# Side-chain swaps in a nanobody against CsbD

The target is the general stress protein CsbD from Betaproteobacteria.

Target sequence: MTWDTIQGNWPHLTGQAKFRWDMLSGADLRSVAGDRGELSARIQERYGVSPEEAHAQVQNWEDSAHSSWLY

Starting nanobody, numbered sequentially along the chain: QVQLVESGGGLVQAGGSLRLSCAVSGRTSGVSAYGWFRQAPGKEREFVAGILVSNDFTYVADSAKGRFTISRDNAKNSVYLQMDSLKPEDTALYYCAARRPGALGDGDYASLFAYWGQGTQVTVSS

Backbone model:
């Protein structure tokens, strides 16, 4: 699943995001609003990790995202 | 420390059903999610289903979607895997696992989980 698809379906994907990153609150996920950069920034903030590690986290999640998550 | 003990495995015919139970004890207030994994002989362990503690969001792997359901009973400190429409391909040792808060994975769902049970065998005959 591409990031364009992730962003367009974000309200349906917050559970999957929470499952991957349990330190992100519901409010955090709502404020991200499907923005890749905001997701990376929130991961950096909540987990205390470098921008490079947060980017790798987001890239890995995008690579594992599947259309079955939407059904 | 969290202890996990699975039960409910057994021999069942294809098309049948089983319900696996996971008894959870210890310091459970720090658990953010529970999961079921399985490992068939000669294969890598694979994620089957997970459930978030905070909101009961569930995720079931594609191989089991529509057939397996994960649930929790807080009063009994238990996690369940209801398995319906079983196939011979579901034959495996099934593990219950618990996730430490704030874990960062390395791309494999198993890396998010810190506590593991001993497993319960499920065998599905054709």
């Amino acid at each position: 699943m591409t990031w364009d698809t992730i962003q367009g379906n974000w309200p349906h994907l917050t559970g999957q995001a929470k499952f991957r990153w349990d330190m992100l609150s519901g409010a955090d996920l709502r404020s991200v609003a499907g923005d890749r950069g905001e997701l990376s920034a929130r991961i950096q903030e909540r987990y205390g990790v470098s921008p490079e590690e947060a980017h790798a986290q987001v890239q890995n999640w995008e690579d594992s995202a599947h259309s079955s998550w939407l059904y | 420390q969290v202890q996990l003990v699975e039960s409910g495995g057994g021999l069942v015919q294809a098309g049948g059903s089983l319900r696996l139970s996971c008894a959870v004890s210890g310091r459970t207030s720090g658990v953010s999610a529970y999961g079921w994994f399985r490992q068939a002989p000669g294969k890598e362990r694979e994620f089957v289903a997970g459930i978030l503690v905070s909101n009961d969001f569930t995720y079931v792997a594609d191989s089991a979607k529509g057939r397996f359901t994960i649930s929790r009973d807080n009063a009994k400190n238990s996690v369940y895997l209801q398995m319906d429409s079983l196939k011979p391909e579901d034959t495996a040792l099934y593990y219950c696992a618990a996730r430490r808060p704030g874990a960062l994975g390395d791309g494999d769902y198993a890396s998010l989980f810190a506590y593991w049970g001993q497993g319960t065998q499920v065998t599905v005959s054709s």

All structures and outcomes here are computed, not measured, and real binding may differ.

## Step 1: arginine in place of Pro101

The binder's Pro101, in CDR3, grazes target Asp22. The predicted effect of the swap on binding is an improvement. Arg101 lies against target Met23, probably helped by its longer reach, and is carried forward.

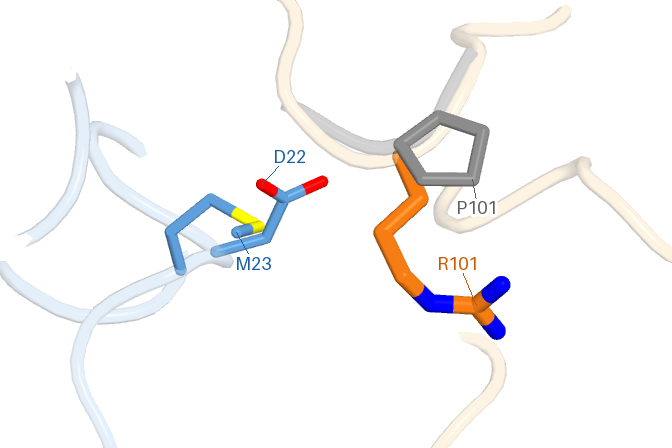
Arginine in place of Pro101 near target Asp22 and Met23, with the old side chain gray, the new one orange and target residues blue. These views use one predicted model apiece and draw its polar contacts as dashes; the text counts only contacts that most of the models share.

## Step 2: glutamine in place of Ser32

Ser32, in CDR1, touches and hydrogen-bonds to target Asp22. Computed for this swap: weaker binding. Glutamine keeps the contact but loses the bond, perhaps because it is too long. Serine stays.

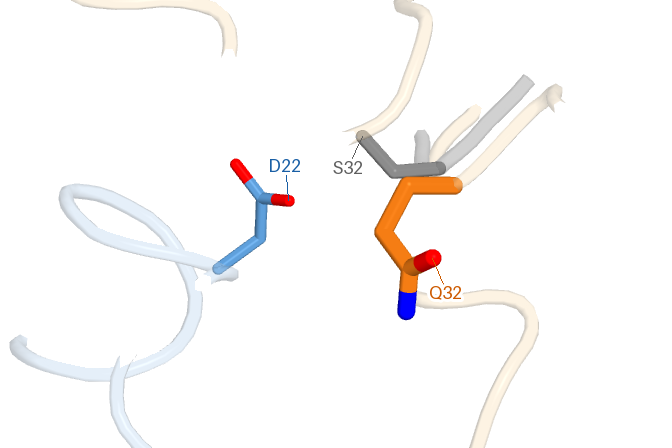
Glutamine in place of Ser32, beside target Asp22.

## Step 3: histidine in place of Phe57, leucine in place of Gly105

The binder's Phe57, in CDR2, rests on target Gly15, Gln16 and Phe19, while its Gly105, in CDR3, makes a backbone hydrogen bond to target Gln57. With both swaps, predicted binding comes out about equal to the running best. His57 finds no lasting contact; Leu105 keeps the bond and reaches target Asn60. Loss and gain may cancel, and neither swap is kept.

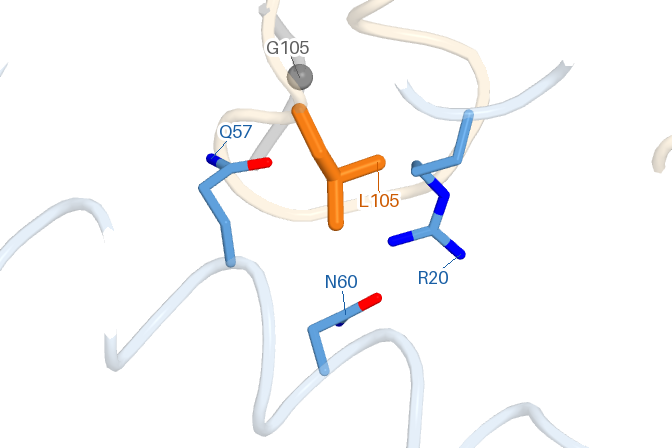
Leucine in place of Gly105, with target Arg20, Gln57 and Asn60.

## Step 4: lysine in place of both Arg100 and Gly107

In CDR3, Arg100 brushes target Asp22, and Gly107 brushes target Arg20 and Asn60. The double change increases the binder's predicted affinity. Lys100 remains marginal, but Lys107 meets target Asn60 and Asp63, where a positive charge may suit the nearby acid. The binder's Asp106 backbone also bonds to target Arg20. Both swaps are kept, with their separate contributions unknown.

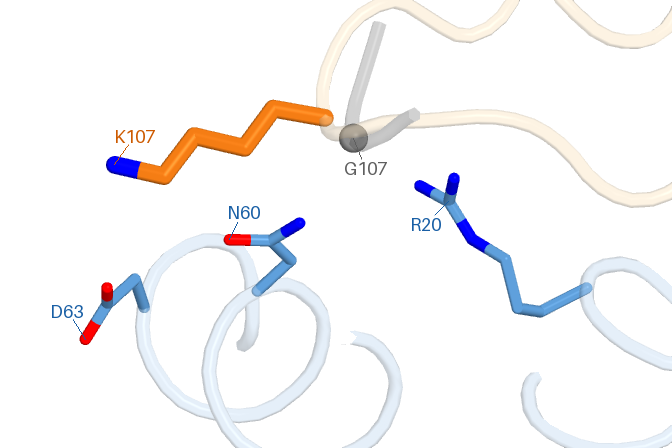
Lysine in place of Gly107, with target Arg20, Asn60 and Asp63.

## Step 5: tryptophan in place of Arg99, arginine in place of Lys100

Arg99, in CDR3, forms a salt bridge with target Asp22 and a hydrogen bond to the backbone of target Phe19. Lys100 hardly reaches the target. The predicted effect, judged against the running best, is a large reduction in binding, and no reliable complex emerges. Since arginine was tolerated at 100 earlier, losing Arg99 is the likelier cause. Both swaps are dropped.

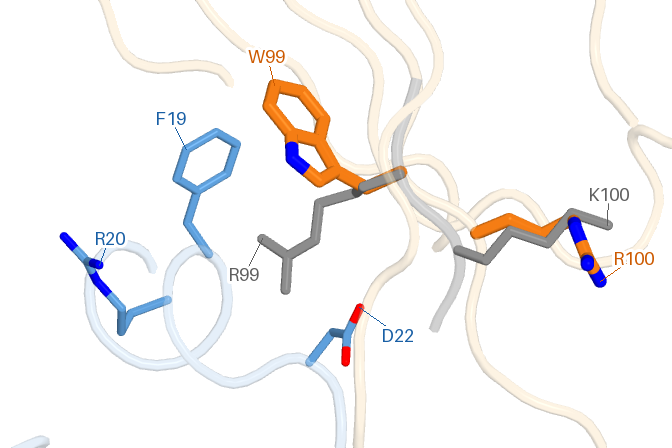
Tryptophan at 99 and arginine at 100, overlaid on the earlier pose with target Phe19, Arg20 and Asp22.

## Step 6: valine in place of Gly50, tyrosine in place of Gly105

Gly50, in CDR2, skims target Phe19, and Gly105 bonds through its backbone to target Gln57. Computed for the pair: tighter binding. Val50 now presses on Phe19, as do the binder's Leu112 and Phe113, while its Phe57 slips off that ring. Tyr105 keeps the backbone bond and covers target Arg20 and Asn60. Both swaps plausibly fill space that glycine left empty, and both enter the running best.

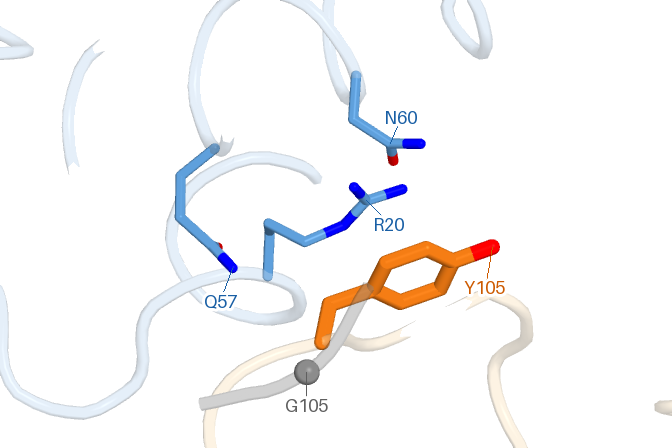
Tyrosine in place of Gly105, with target Arg20, Gln57 and Asn60.

## Step 7: aspartate in place of Arg99

Arg99 now pairs with target Asp22 and bonds to the backbone of target Phe19 and Arg20. With aspartate, predicted binding comes out far weaker than for the running best, and the binder's placement is uncertain. A short acid cannot donate those bonds and would likely repel Asp22. Arginine stays.

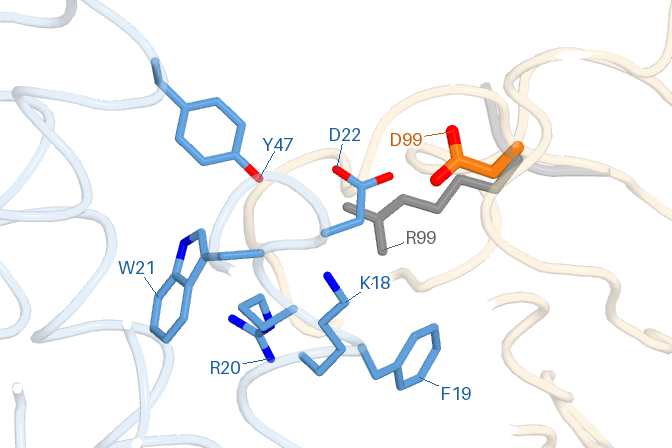
Aspartate in place of Arg99, overlaid on the earlier pose near target Phe19, Arg20 and Asp22.

## Step 8: asparagine in place of Ser32

Ser32 still touches and hydrogen-bonds to target Asp22. The change decreases the binder's predicted affinity. Asparagine preserves both interactions, but the binder's Arg99 loses its bond to target Arg20, and its Arg101 leaves Asp22. A larger residue may disturb these neighbors, so serine is retained.

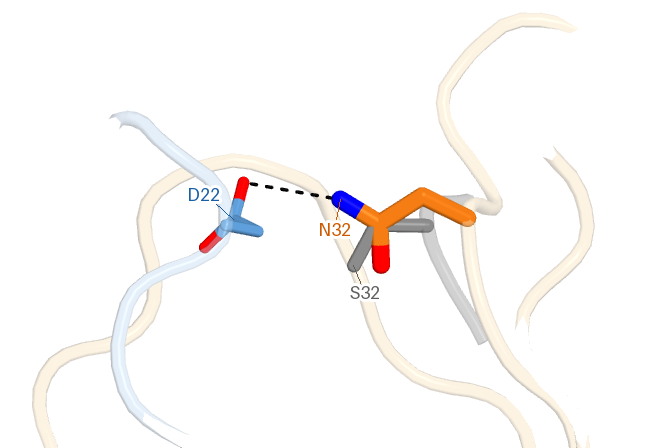
Asparagine in place of Ser32, beside target Asp22.

## Step 9: glutamate in place of Leu104

Leu104, in CDR3, nestles against target Tyr47 and Gln57. The predicted effect on binding is a large reduction, leaving no trustworthy arrangement of the two proteins. Putting a charge where a nonpolar side chain fits is probably costly. Leucine stays.

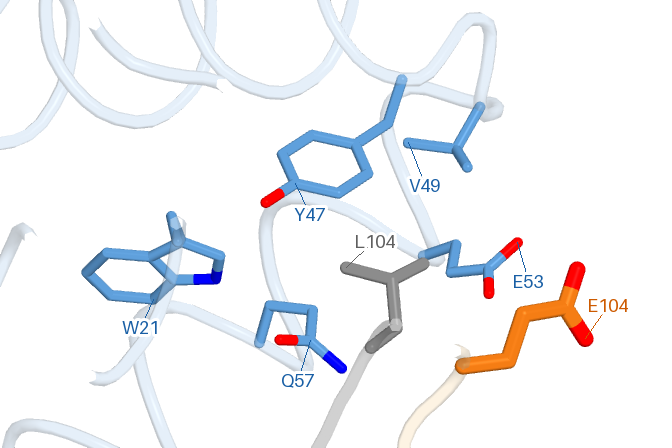
Glutamate in place of Leu104, overlaid on the earlier pose near target Tyr47, Glu53 and Gln57.

## Step 10: arginine in place of Phe57, leucine in place of Tyr59

In CDR2, Phe57 covers target Gly15 and Gln16. Tyr59 contacts target Gln16, Phe19 and Trp69, hydrogen-bonding to the last. Computed for the pair: much weaker binding. Arg57 merely grazes Phe19, and Leu59 keeps Phe19 but loses the rest. The two rings seem to give coverage that these replacements cannot, and both remain.

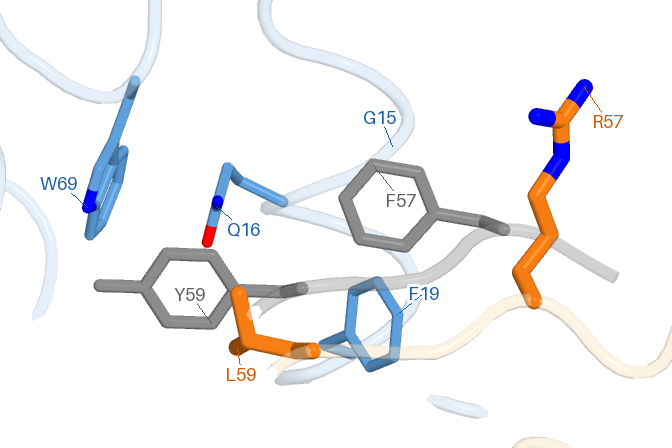
Arginine at 57 and leucine at 59, with target Gly15, Gln16, Phe19 and Trp69.

## Step 11: arginine in place of Tyr59

This swap alone replaces the ring spanning target Gln16, Phe19 and Trp69. Predicted binding comes out far weaker than for the running best. Arg59 reaches Gln16 and Trp69 but loses Phe19 and the hydrogen bond. Tyrosine, which stays, apparently suits the site by combining a ring with a hydroxyl.

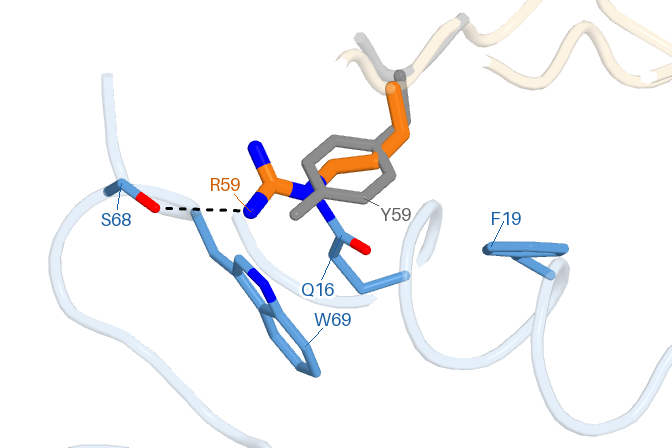
Arginine in place of Tyr59, with target Gln16, Phe19, Ser68 and Trp69.

## Step 12: phenylalanine in place of Leu104, tyrosine in place of Leu112

In CDR3, Leu104 sits on target Tyr47 and Gln57, and Leu112 on target Phe19. The double change sharply decreases predicted affinity. Phe104 leaves its site for target Arg20, and Tyr112 touches Phe19 and Arg20. The binder's Phe47 and Tyr59 both lose Phe19, suggesting that the added bulk shifts the interface. Neither swap is kept.

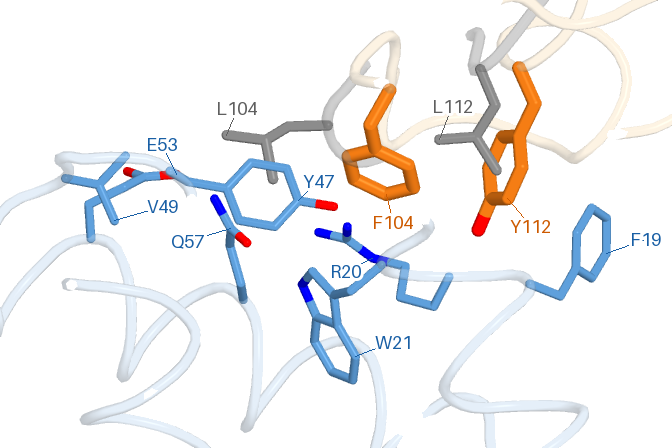
Phenylalanine at 104 and tyrosine at 112, with target Phe19, Arg20, Tyr47 and Gln57.

## Step 13: alanine in place of Tyr105

Tyr105 lies across target Arg20 and Asn60, its backbone bonded to target Gln57. The predicted effect on binding, judged against the running best, is a large reduction. Alanine retains the backbone bond and nothing else, which implies that the side chain itself matters in this design. Tyrosine stays.

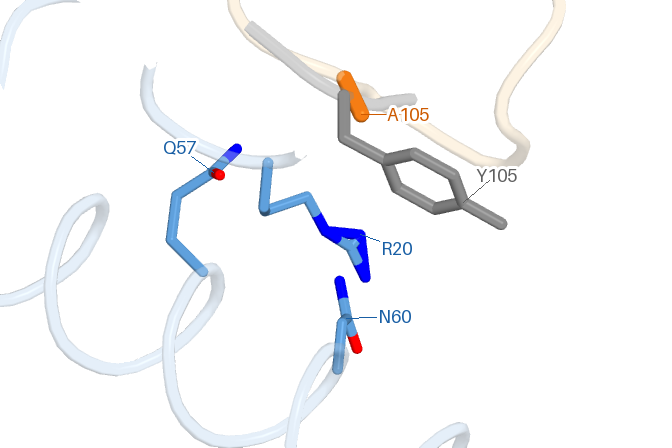
Alanine in place of Tyr105, with target Arg20, Gln57 and Asn60.

## Step 14: asparagine in place of Ser32, leucine in place of Val50

Ser32 bonds to target Asp22, and Val50 touches target Phe19. Computed for the pair: much weaker binding, with no dependable complex. Asparagine alone cost less in step 8, so leucine probably adds to the loss by crowding Phe19. Both swaps are discarded.

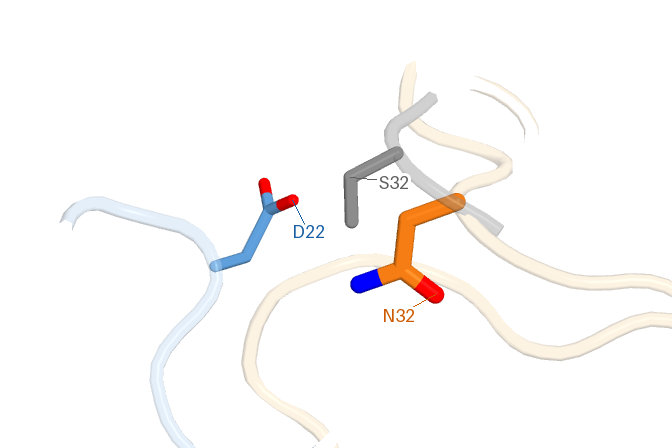
Asparagine in place of Ser32, next to target Asp22.

## Step 15: leucine in place of Phe113

Phe113, in CDR3, leans on target Phe19. With leucine, predicted binding comes out far weaker than for the running best, and the binder has no clear placement. Nonpolar character seems insufficient here; the ring may be needed against Phe19 or to support the loop. Phenylalanine stays.

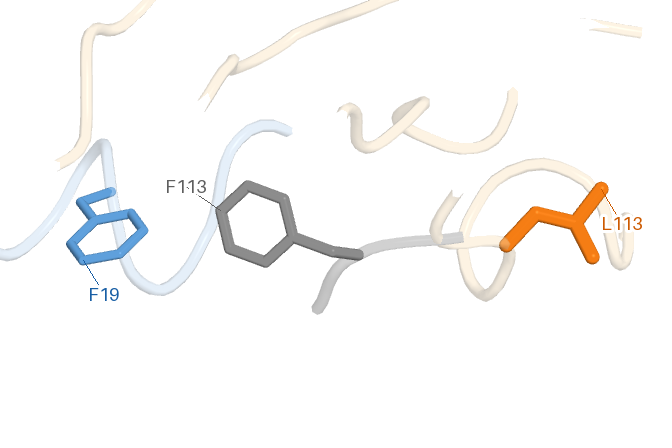
Leucine in place of Phe113, overlaid on the earlier pose with target Phe19.

## Step 16: isoleucine in place of Gly102, aspartate in place of Leu112

Gly102, in CDR3, makes a backbone hydrogen bond to target Asp22, and Leu112 touches target Phe19. The change greatly decreases predicted affinity and yields no credible complex. Isoleucine could strain the loop, or aspartate could bury a charge beside Phe19. Neither is kept.

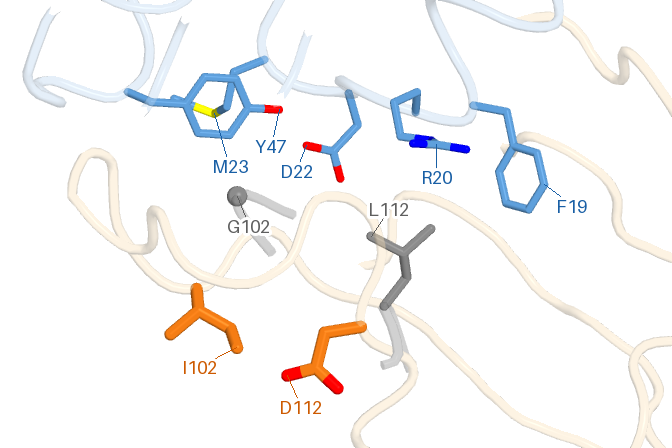
Isoleucine at 102 and aspartate at 112, overlaid on the earlier pose near target Phe19, Asp22 and Met23.

## Step 17: histidine in place of Gly102, tryptophan in place of Tyr105

Gly102 bonds to target Asp22, while Tyr105 engages target Arg20, Gln57 and Asn60. The predicted effect on binding is a large reduction. Trp105 keeps the tyrosine's contacts and adds a hydrogen bond to Asn60, whereas His102 trades its Asp22 bond for contact with target Met23. That points toward position 102, without isolating it. Both swaps are dropped.

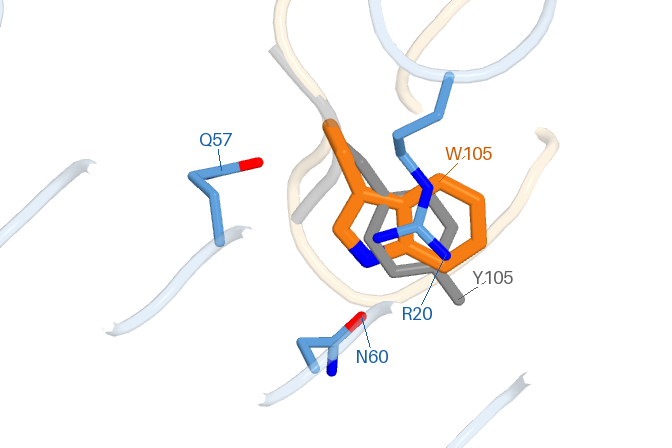
Tryptophan in place of Tyr105, with target Arg20, Gln57 and Asn60.

## Step 18: methionine in place of Leu52, arginine in place of Tyr109

Leu52, in CDR2, touches target Lys18 and Phe19, and Tyr109, in CDR3, also touches Phe19. Computed for the pair: much weaker binding. Both new residues keep those partners, so their own contacts do not explain the result. Elsewhere, the binder's Tyr59, Leu104 and Tyr105 lose contact with target Phe19, Gln57 and Asn60, respectively. Neither swap is kept.

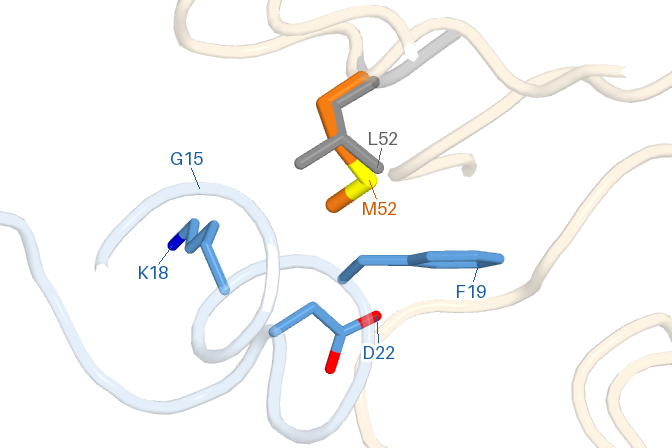
Methionine in place of Leu52, with target Gly15, Lys18, Phe19 and Asp22.

## The resulting design

The overall best is the design from step 6, carrying Val50, Lys100, Arg101, Tyr105 and Lys107. It is predicted to bind far better than the starting nanobody, with a confidently modelled interface.

Final sequence: QVQLVESGGGLVQAGGSLRLSCAVSGRTSGVSAYGWFRQAPGKEREFVAVILVSNDFTYVADSAKGRFTISRDNAKNSVYLQMDSLKPEDTALYYCAARKRGALYDKDYASLFAYWGQGTQVTVSS

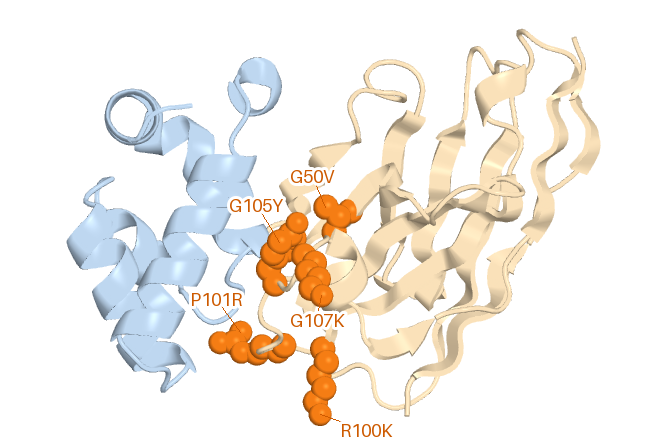
The final complex, with the target pale blue, the binder pale orange and side chains that differ from the start as orange spheres.

## What this target wants from a binder

The predictions favor a snug, nonpolar enclosure of target Phe19, built from the binder's Phe47, Val50, Leu52, Tyr59, Tyr109, Leu112 and Phe113. Tyrosine at 59, which also bonds to target Trp69, and phenylalanine at 113 have the most direct support.

Around target Asp22, they favor arginine at 99 for the salt bridge, a small serine at 32 and probably glycine at 102, with arginine at 101 reaching target Met23. They also favor leucine at 104 against target Tyr47 and Gln57, and a large side chain such as tyrosine at 105 over target Arg20 and Asn60.

The changes they disfavor are acids at binder positions 99 and 104, larger amides at 32, and removal of the rings at 59, 105 or 113. Less certainly, since these swaps came in pairs, they argue against extra bulk at 50, 102 and 104, and against charged residues at 109 and 112, beside target Phe19.